Nanobody mutations at the surface of PqqD

The target is coenzyme PQQ synthesis protein D (PqqD), from Pseudonocardiaceae: MRVRDDMSAVHTEYGVVLLDETRGRYWKLSATAGIVLDALRDGGTEADAVAELTNRFAVDEQRAHRDVRALVTRFGELGVVQA

The starting binder is a nanobody, numbered sequentially along its chain: QVQLVESGGGLVQAGGSLRLSCAASGRTFGVVMIGWFRQAPGKEREIVGAILRVGDRTYYADSVRGRVTISRDYAQNTVYLQMNSLKPEDTAVYYCAAVKFSPSDIEDIDEGADYWGQGTQVTVSS

Computed backbone of the complex, before any changes:
């Protein structure tokens, strides 16, 4: 699973603005959601995203795994990612 | 609170040019993007382009690429959309919209802009 090629991400000090260049839609992502997005966009796996979250936040691996799964599901529902 | 006021719309002949303005006022600290959108009758709203605070990076939709330029005047908190080589299919209501982050924002994902202007009509005659 990976982020669609027509998505543009802009990082800010508060979070990420994600633009769907083809559909003309955009989202405001929290810093956490942006970290997960970046891991997937860079060719990473869900495990890579989990590792990034546990490295940056005081959360255990099981909690981070659940959070990553929820975010990936949400990205799929929004059409941000493709198989 | 952020207020956005568009201006500069009007009637123009095909091949002509028009510059739209988006004046931002109010609590604009934390505004990270101002985007231009348009909606023609019977169609969904589509992005035209955007300008981001970081490095004034710009984005343009394929349908207008090469024909529009977005610029910013920081002193006046105003973003411009310069449109050239206008075509009848560019006829629409044009909106500016702002994305603002604050330290208290906790939504993981939120779609859409936080603030919208009232819109300005652009009509391109053949």
């Amino acid at each position: 699973m990976r982020v669609r090629d027509d998505m543009s991400a802009v990082h800010t000090e508060y979070g990420v603005v994600l633009l769907d260049e083809t559909r003309g839609r955009y989202w405001k992502l929290s810093a956490t959601a942006g970290i997960v997005l970046d891991a997937l966009r860079d060719g990473g796996t869900e495990a890579d995203a989990v590792a990034e979250l546990t490295n940056r936040f005081a959360v255990d691996e099981q909690r981070a795994h659940r959070d990553v799964r929820a975010l990936v599901t949400r990205f799929g529902e929004l059409g941000v990612v493709q198989a | 609170q952020v207020q956005l006021v568009e201006s500069g719309g009007g009637l123009v002949q095909a091949g002509g040019s028009l510059r739209l303005s988006c004046a931002a006022s109010g609590r604009t600290f934390g505004v990270v993007m101002i985007g231009w959108f348009r909606q023609a009758p019977g169609k969904e709203r589509e992005i035209v382009g955007a300008i981001l605070r970081v490095g004034d990076r710009t984005y343009y939709a394929d349908s207008v690429r090469g024909r529009v330029t977005i610029s910013r005047d920081y002193a006046q908190n105003t973003v411009y959309l310069q449109m050239n080589s206008l075509k009848p299919e560019d006829t629409a209501v044009y909106y500016c919209a702002a994305v603002k982050f604050s330290p208290s924002d906790i939504e993981d994902i939120d779609e859409g802009a936080d603030y919208w202007g009232q819109g300005t009509q652009v009509t391109v005659s053949s």

The binder's CDR3 runs along the target strand from Y26 to K28, pairing backbone to backbone, and binder I109 rests among target W27, L29, L71, R74, F75 and L78. CDR1 and CDR2 meet the neighbouring strands around target V10 and V17. All structures and binding outcomes here are predictions from modelled complexes, not measurements.

1. Binder P103, in CDR3, lies against target Y14. Is binding impaired by P103Y? Yes, it is predicted to be impaired. The variant has no reliable placement on the target. Proline restricts the backbone, so a flexible, bulkier replacement may unsettle the loop.

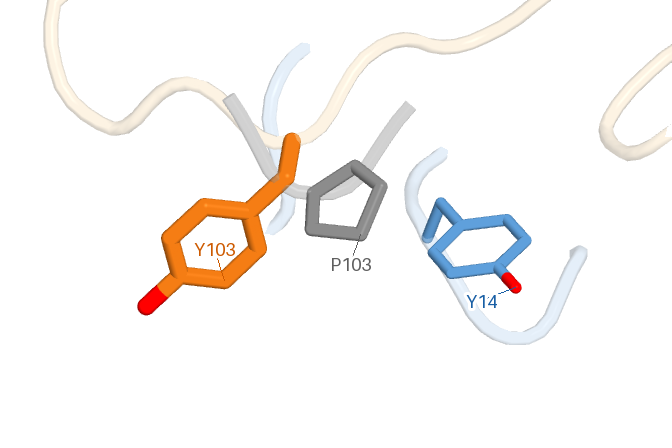
P103Y beside target Y14, with the variant laid onto the earlier design's pose, the old side chain gray, the new one orange and target residues blue. Throughout, dashed lines are the polar contacts of just the one model drawn; the description keeps to bonds found in a majority of the models.

2. In CDR2, binder Y59 touches target E21. Does Y59K weaken or strengthen the grip? Neither: the predicted grip is essentially unchanged. The lysine forms a salt bridge with E21 and touches target L19, while binder R53 loses its bridge to target E13. Gain and loss may cancel, and Y59 stays.

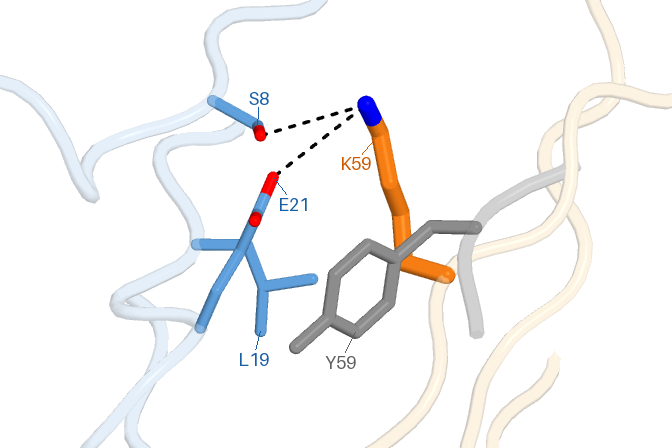
Y59K with target S8, L19 and E21.

3. Binder L52 touches target V10, R53 pairs with target E13, I109 sits among the target's strand and helix side chains, and G112 bonds to the backbone of target Y26. Should L52I+R53E+I109F+G112L bind worse than the running best? Yes, worse by prediction, and its position is uncertain. Charge repulsion at 53 or crowding at 109 or 112 could contribute, but these effects cannot be separated.

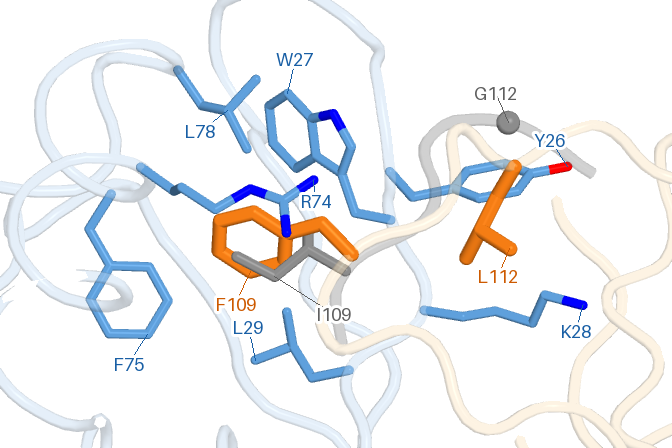
I109F and G112L with target Y26 to L29, R74, F75 and L78.

4. Within CDR3, D108 bonds to target S30 and touches L71, D110 pairs with the backbone of target K28, E111 meets target R25 and W27, and A113 touches target Y26. Is D108G+D110S+E111V+A113N better, worse or equivalent? Equivalent, as modelled. The backbone bonds to S30 and K28 survive, although the R25 salt bridge and the side-chain contacts of 108 go, and N113 only grazes the target. Backbone pairing may be doing much of the work. None of these mutations is kept.

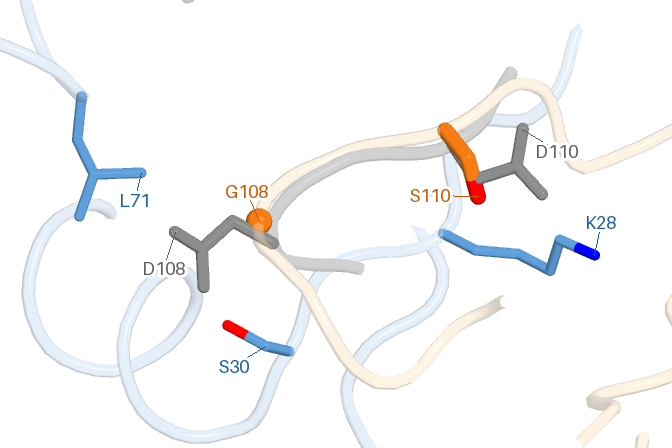
D108G and D110S with target K28, S30 and L71.

5. Binder E111 forms a salt bridge with target R25 and leans on W27. Does E111F make a weaker binder? Not weaker, just equivalent in the prediction. Phenylalanine keeps the W27 contact without the bridge, so in this background the charge seems dispensable.

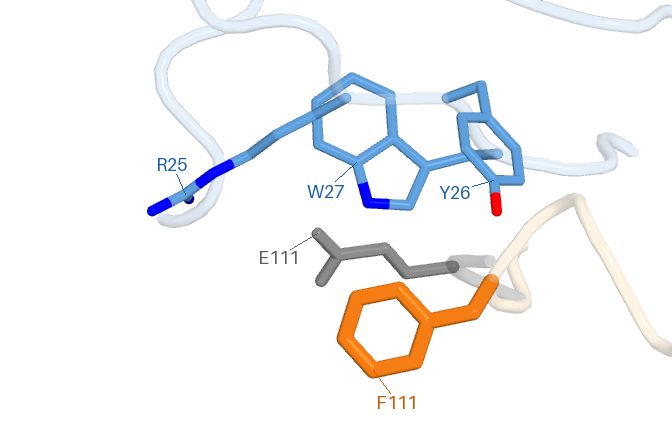
E111F with target R25, Y26 and W27.

6. The small CDR3 residue A113 rests against target Y26. Is A113L tolerated without loss of affinity? Yes, predicted affinity is about the same. Leucine also touches Y26, and new contacts appear elsewhere, including binder F29 with target Y14. There seems to be room for bulk but no reward for it, so the starting design remains the running best.

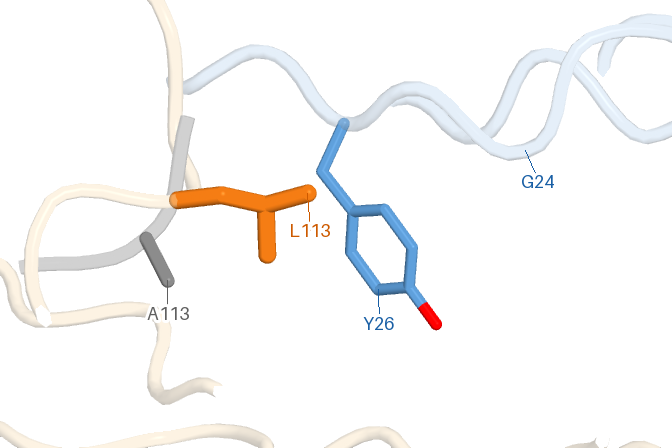
A113L with target G24 and Y26.

7. Binder G112 makes a backbone hydrogen bond with target Y26. Does G112I impair binding? Yes, the prediction is worse, and the complex has no dependable arrangement. Glycine can take backbone angles and fit spaces that a branched residue cannot, which probably matters where the chains run so close.

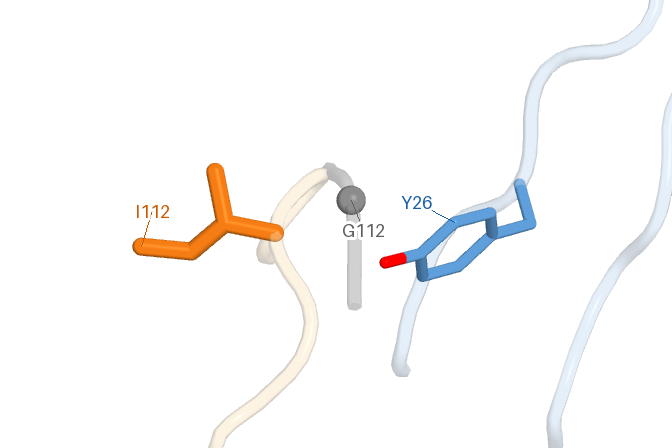
G112I with target Y26.

8. Binder V54 in CDR2 has no steady contact, E111 meets target R25 and W27, G112 pairs with target Y26, and D114 forms a salt bridge with target K28. Does V54A+E111L+G112Y+D114L tighten or loosen the grip? It is predicted to loosen it, leaving the placement unresolved. Replacing G112 is a plausible cause, given design 7, but the loss of the acidic side chains may contribute too.

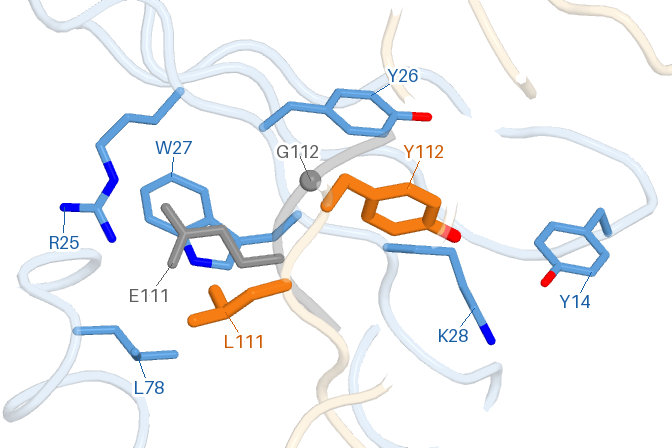
G112Y and E111L with target Y14, R25 to K28 and L78.

9. Glutamine has nearly the shape of binder E111, the partner of target R25 and W27, without its charge. Should E111Q bind worse than the running best? No, it is expected to bind about the same. Q111 merely brushes target Y26 and W27, which again suggests that this design does not depend on the bridge.

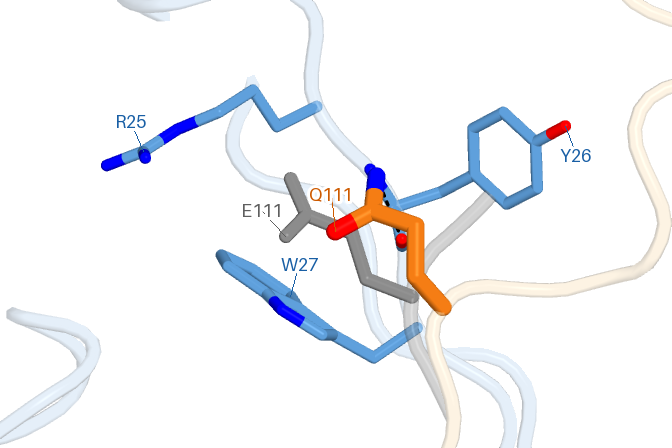
E111Q with target R25, Y26 and W27.

10. Binder L52, in CDR2, lies against target V10. How does L52F compare: better, worse or equivalent? It is a better predicted binder. The ring reaches both V10 and V17 of the target, binder R57 now touches V10, and binder M33 leaves V17. A broad nonpolar face probably covers these valines more fully than leucine does. L52F is carried into the running best.

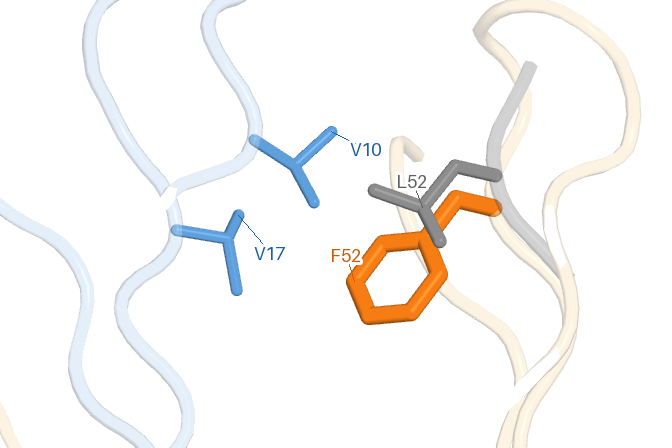
L52F with target V10 and V17.

11. In CDR3, K100 and D110 bond through their backbones to target K28, F101 touches target Y14, G15, V17 and K28, and A113 contacts target Y26. Does K100E+F101L+D110T+A113S make a weaker binder? No, it is predicted to be far stronger. The backbone bonds persist, L101 touches target T12, G15 and K28, and S113 adds a hydrogen bond to Y26. Replacing a positive charge with a negative one near K28 may also help, but this comparison cannot apportion the credit. The whole set joins the running best.

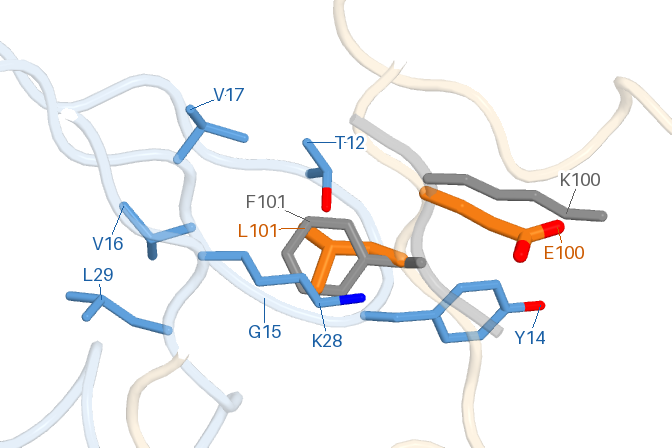
F101L and K100E with target T12, Y14 to V17, K28 and L29.

12. In this new background, binder E111 still pairs with target R25 and touches W27. Is E111V tolerated without loss of affinity? No, predicted affinity falls sharply. Valine keeps the W27 contact, but the R25 bridge goes, as does the one between binder D105 and target K28. The same mutation was part of the neutral design 4, so the value of this glutamate appears to depend on the surrounding sequence.

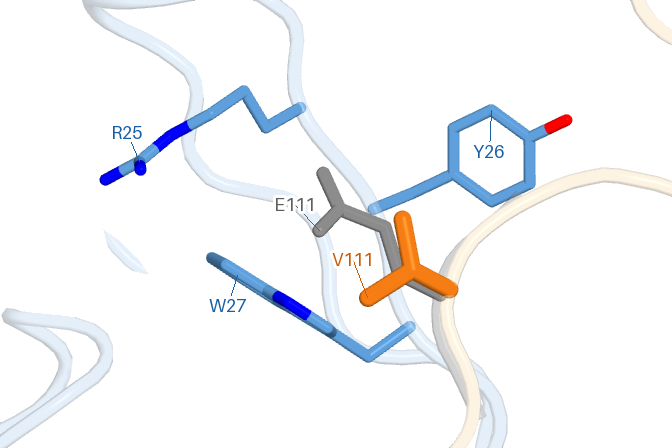
E111V with target R25, Y26 and W27.

13. A larger side chain could also replace binder E111 beside target R25 and W27. Is binding now impaired by E111F? Yes, greatly, in the prediction. The ring touches W27 and binder R57 gains a hydrogen bond to target S8, but the R25 bridge is absent. That bridge seems to matter now, although the contacts do not explain why the same swap was neutral in design 5.

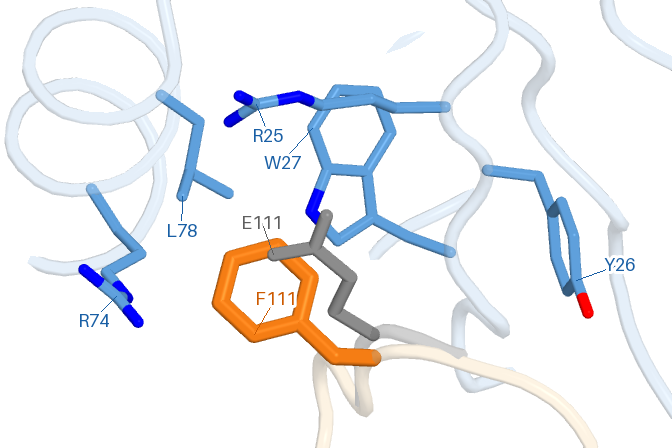
E111F with target R25 to W27, R74 and L78.

14. Binder R53, in CDR2, no longer has a steady partner on the target. Does R53S weaken or strengthen the grip? It strengthens the modelled grip. Serine has no steady partner either, but binder R57 gains hydrogen bonds to target S8 and the backbone of A9. The effect is probably indirect: removing a nearby long, positive side chain may let R57 settle. R53S is carried forward.

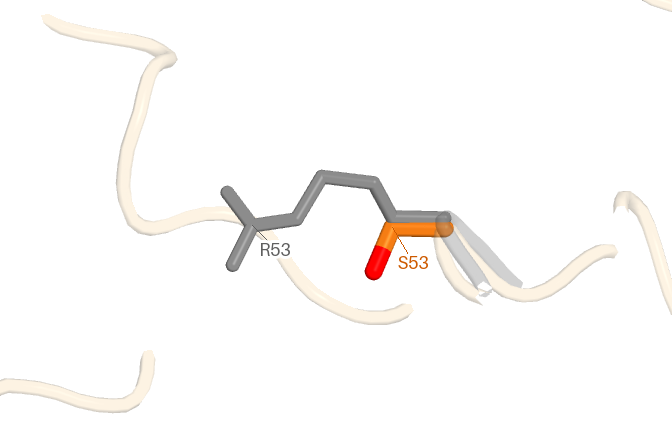
R53S, with no target residue close enough to be drawn.

15. Binder F52 covers target V10 and V17, S102 grazes target Y14, P103 lies against Y14, and T110 holds target K28. Should F52Y+S102L+P103L+T110N bind worse than the running best? Yes, it is predicted to be far worse, with no trustworthy binding geometry. Losing the proline echoes design 1, but any of these mutations could be responsible.

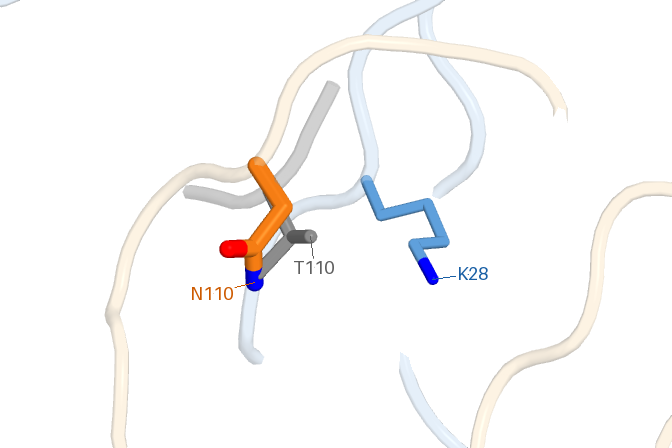
T110N with target K28.

16. In CDR2, R57 hydrogen-bonds to target S8 and the backbone of A9, and lies against V10. Is R57I better, worse or equivalent? Worse, as computed. Isoleucine makes no lasting contact with the target. It is shorter and has no side-chain hydrogen-bond donors, so it presumably cannot do the arginine's job along this strand.

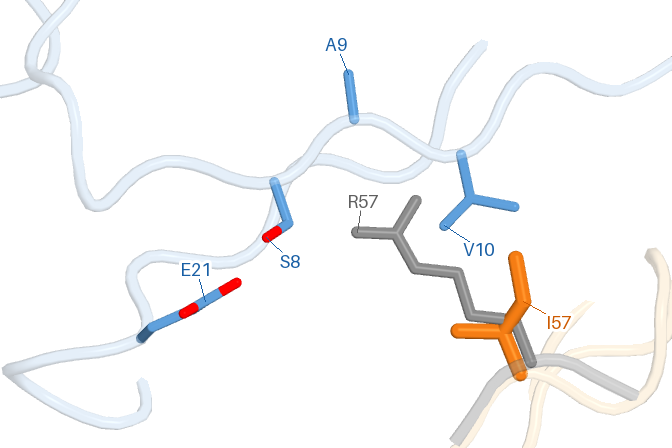
R57I with target S8, A9, V10 and E21.

17. Binder T110 pairs with the backbone of target K28 and also nestles against that residue. Does T110S make a weaker binder? Yes, a much weaker one by prediction. S110 instead touches target R25 and bonds to the backbone of Y26, while binder R57 and Y59 lose contacts, suggesting a shifted pose. Threonine favors extended strands and may hold the pairing in place. Serine kept the K28 bond in design 4, however, so this too seems to depend on context.

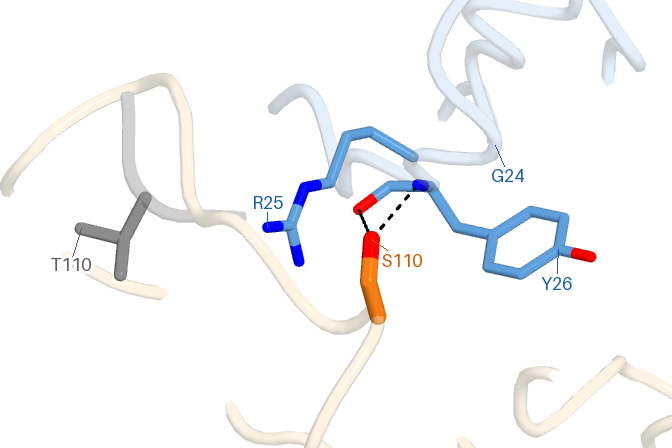
T110S with target G24, R25 and Y26, with the old binder laid onto the new pose.

18. The ring of binder F52 spans target V10 and V17. Is F52V tolerated without loss of affinity? No, the predicted loss is large. Valine only skims target V10 and H11, and binder R57 loses its hold on target S8, A9 and V10. Together with design 10, this suggests that bulk at 52 both covers the valines and supports the neighbouring CDR2 contacts.

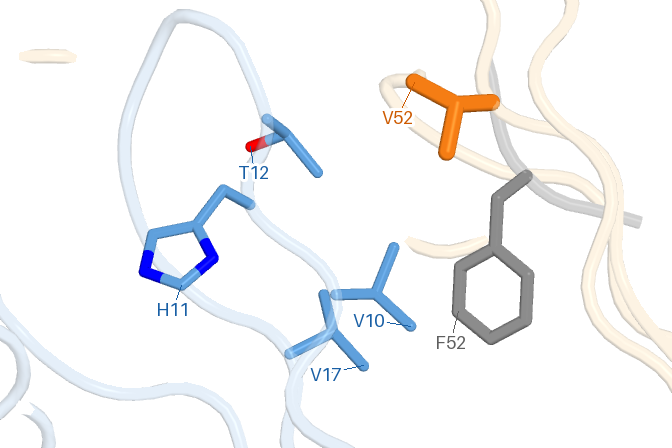
F52V with target V10, H11, T12 and V17.

19. Binder T110, the partner of target K28, was an aspartate in the starting design. Does restoring it with T110D impair binding? Yes, predicted binding is worse. The backbone bond and the contact with K28 both remain, so the contacts do not explain the drop, though threonine's strand preference might. This reversal suggests that D110T contributed to the gain in design 11.

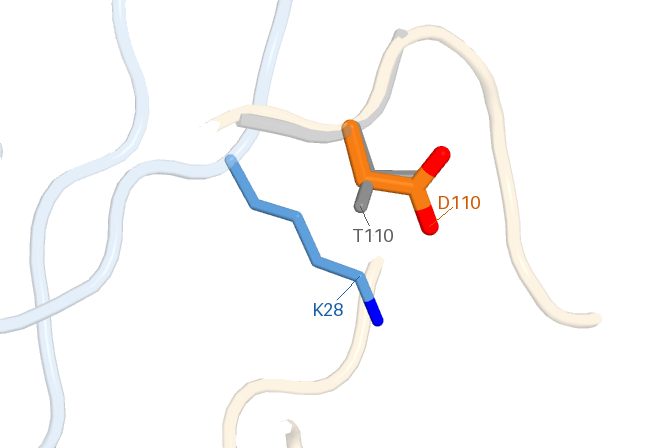
T110D with target K28.

The best design overall is design 14, carrying L52F+R53S+K100E+F101L+D110T+A113S. Its interface is modelled with confidence, and it is predicted to bind far better than the start: QVQLVESGGGLVQAGGSLRLSCAASGRTFGVVMIGWFRQAPGKEREIVGAIFSVGDRTYYADSVRGRVTISRDYAQNTVYLQMNSLKPEDTAVYYCAAVELSPSDIEDITEGSDYWGQGTQVTVSS

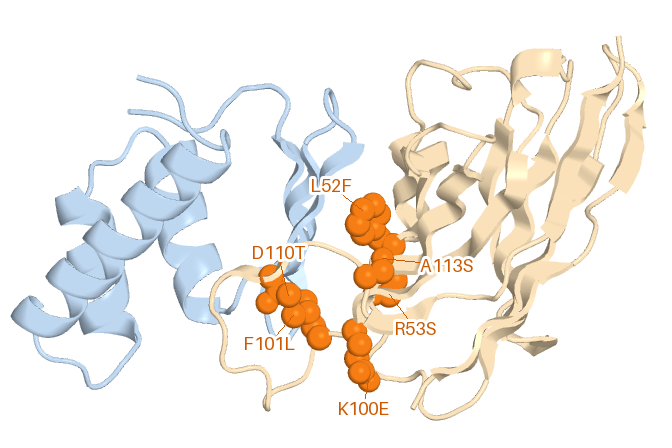
The final complex, with the target pale blue, the binder pale orange and the side chains that differ from the start as orange spheres.

What does this target want from a binder? The predictions favor a CDR3 that pairs with the target backbone at Y26, K28 and S30, with threonine at binder 110 and glycine at 112. They favor keeping glutamate at 111 opposite target R25, especially once the rest of the interface has improved. Binder D105 and D114 pair with target K28, and I109 supplies a nonpolar side chain between target W27 and the helix, though none of these was changed alone. Binder E100, L101 and S113 are supported only as part of a group.

In CDR2, the predictions favor phenylalanine at 52 over target V10 and V17, serine rather than arginine at 53, and arginine at 57 reaching target S8 and A9. They count against bulk at 112, replacing P103, a small side chain at 52, a nonpolar one at 57 and, in the improved binder, serine or aspartate at 110 or a nonpolar residue at 111.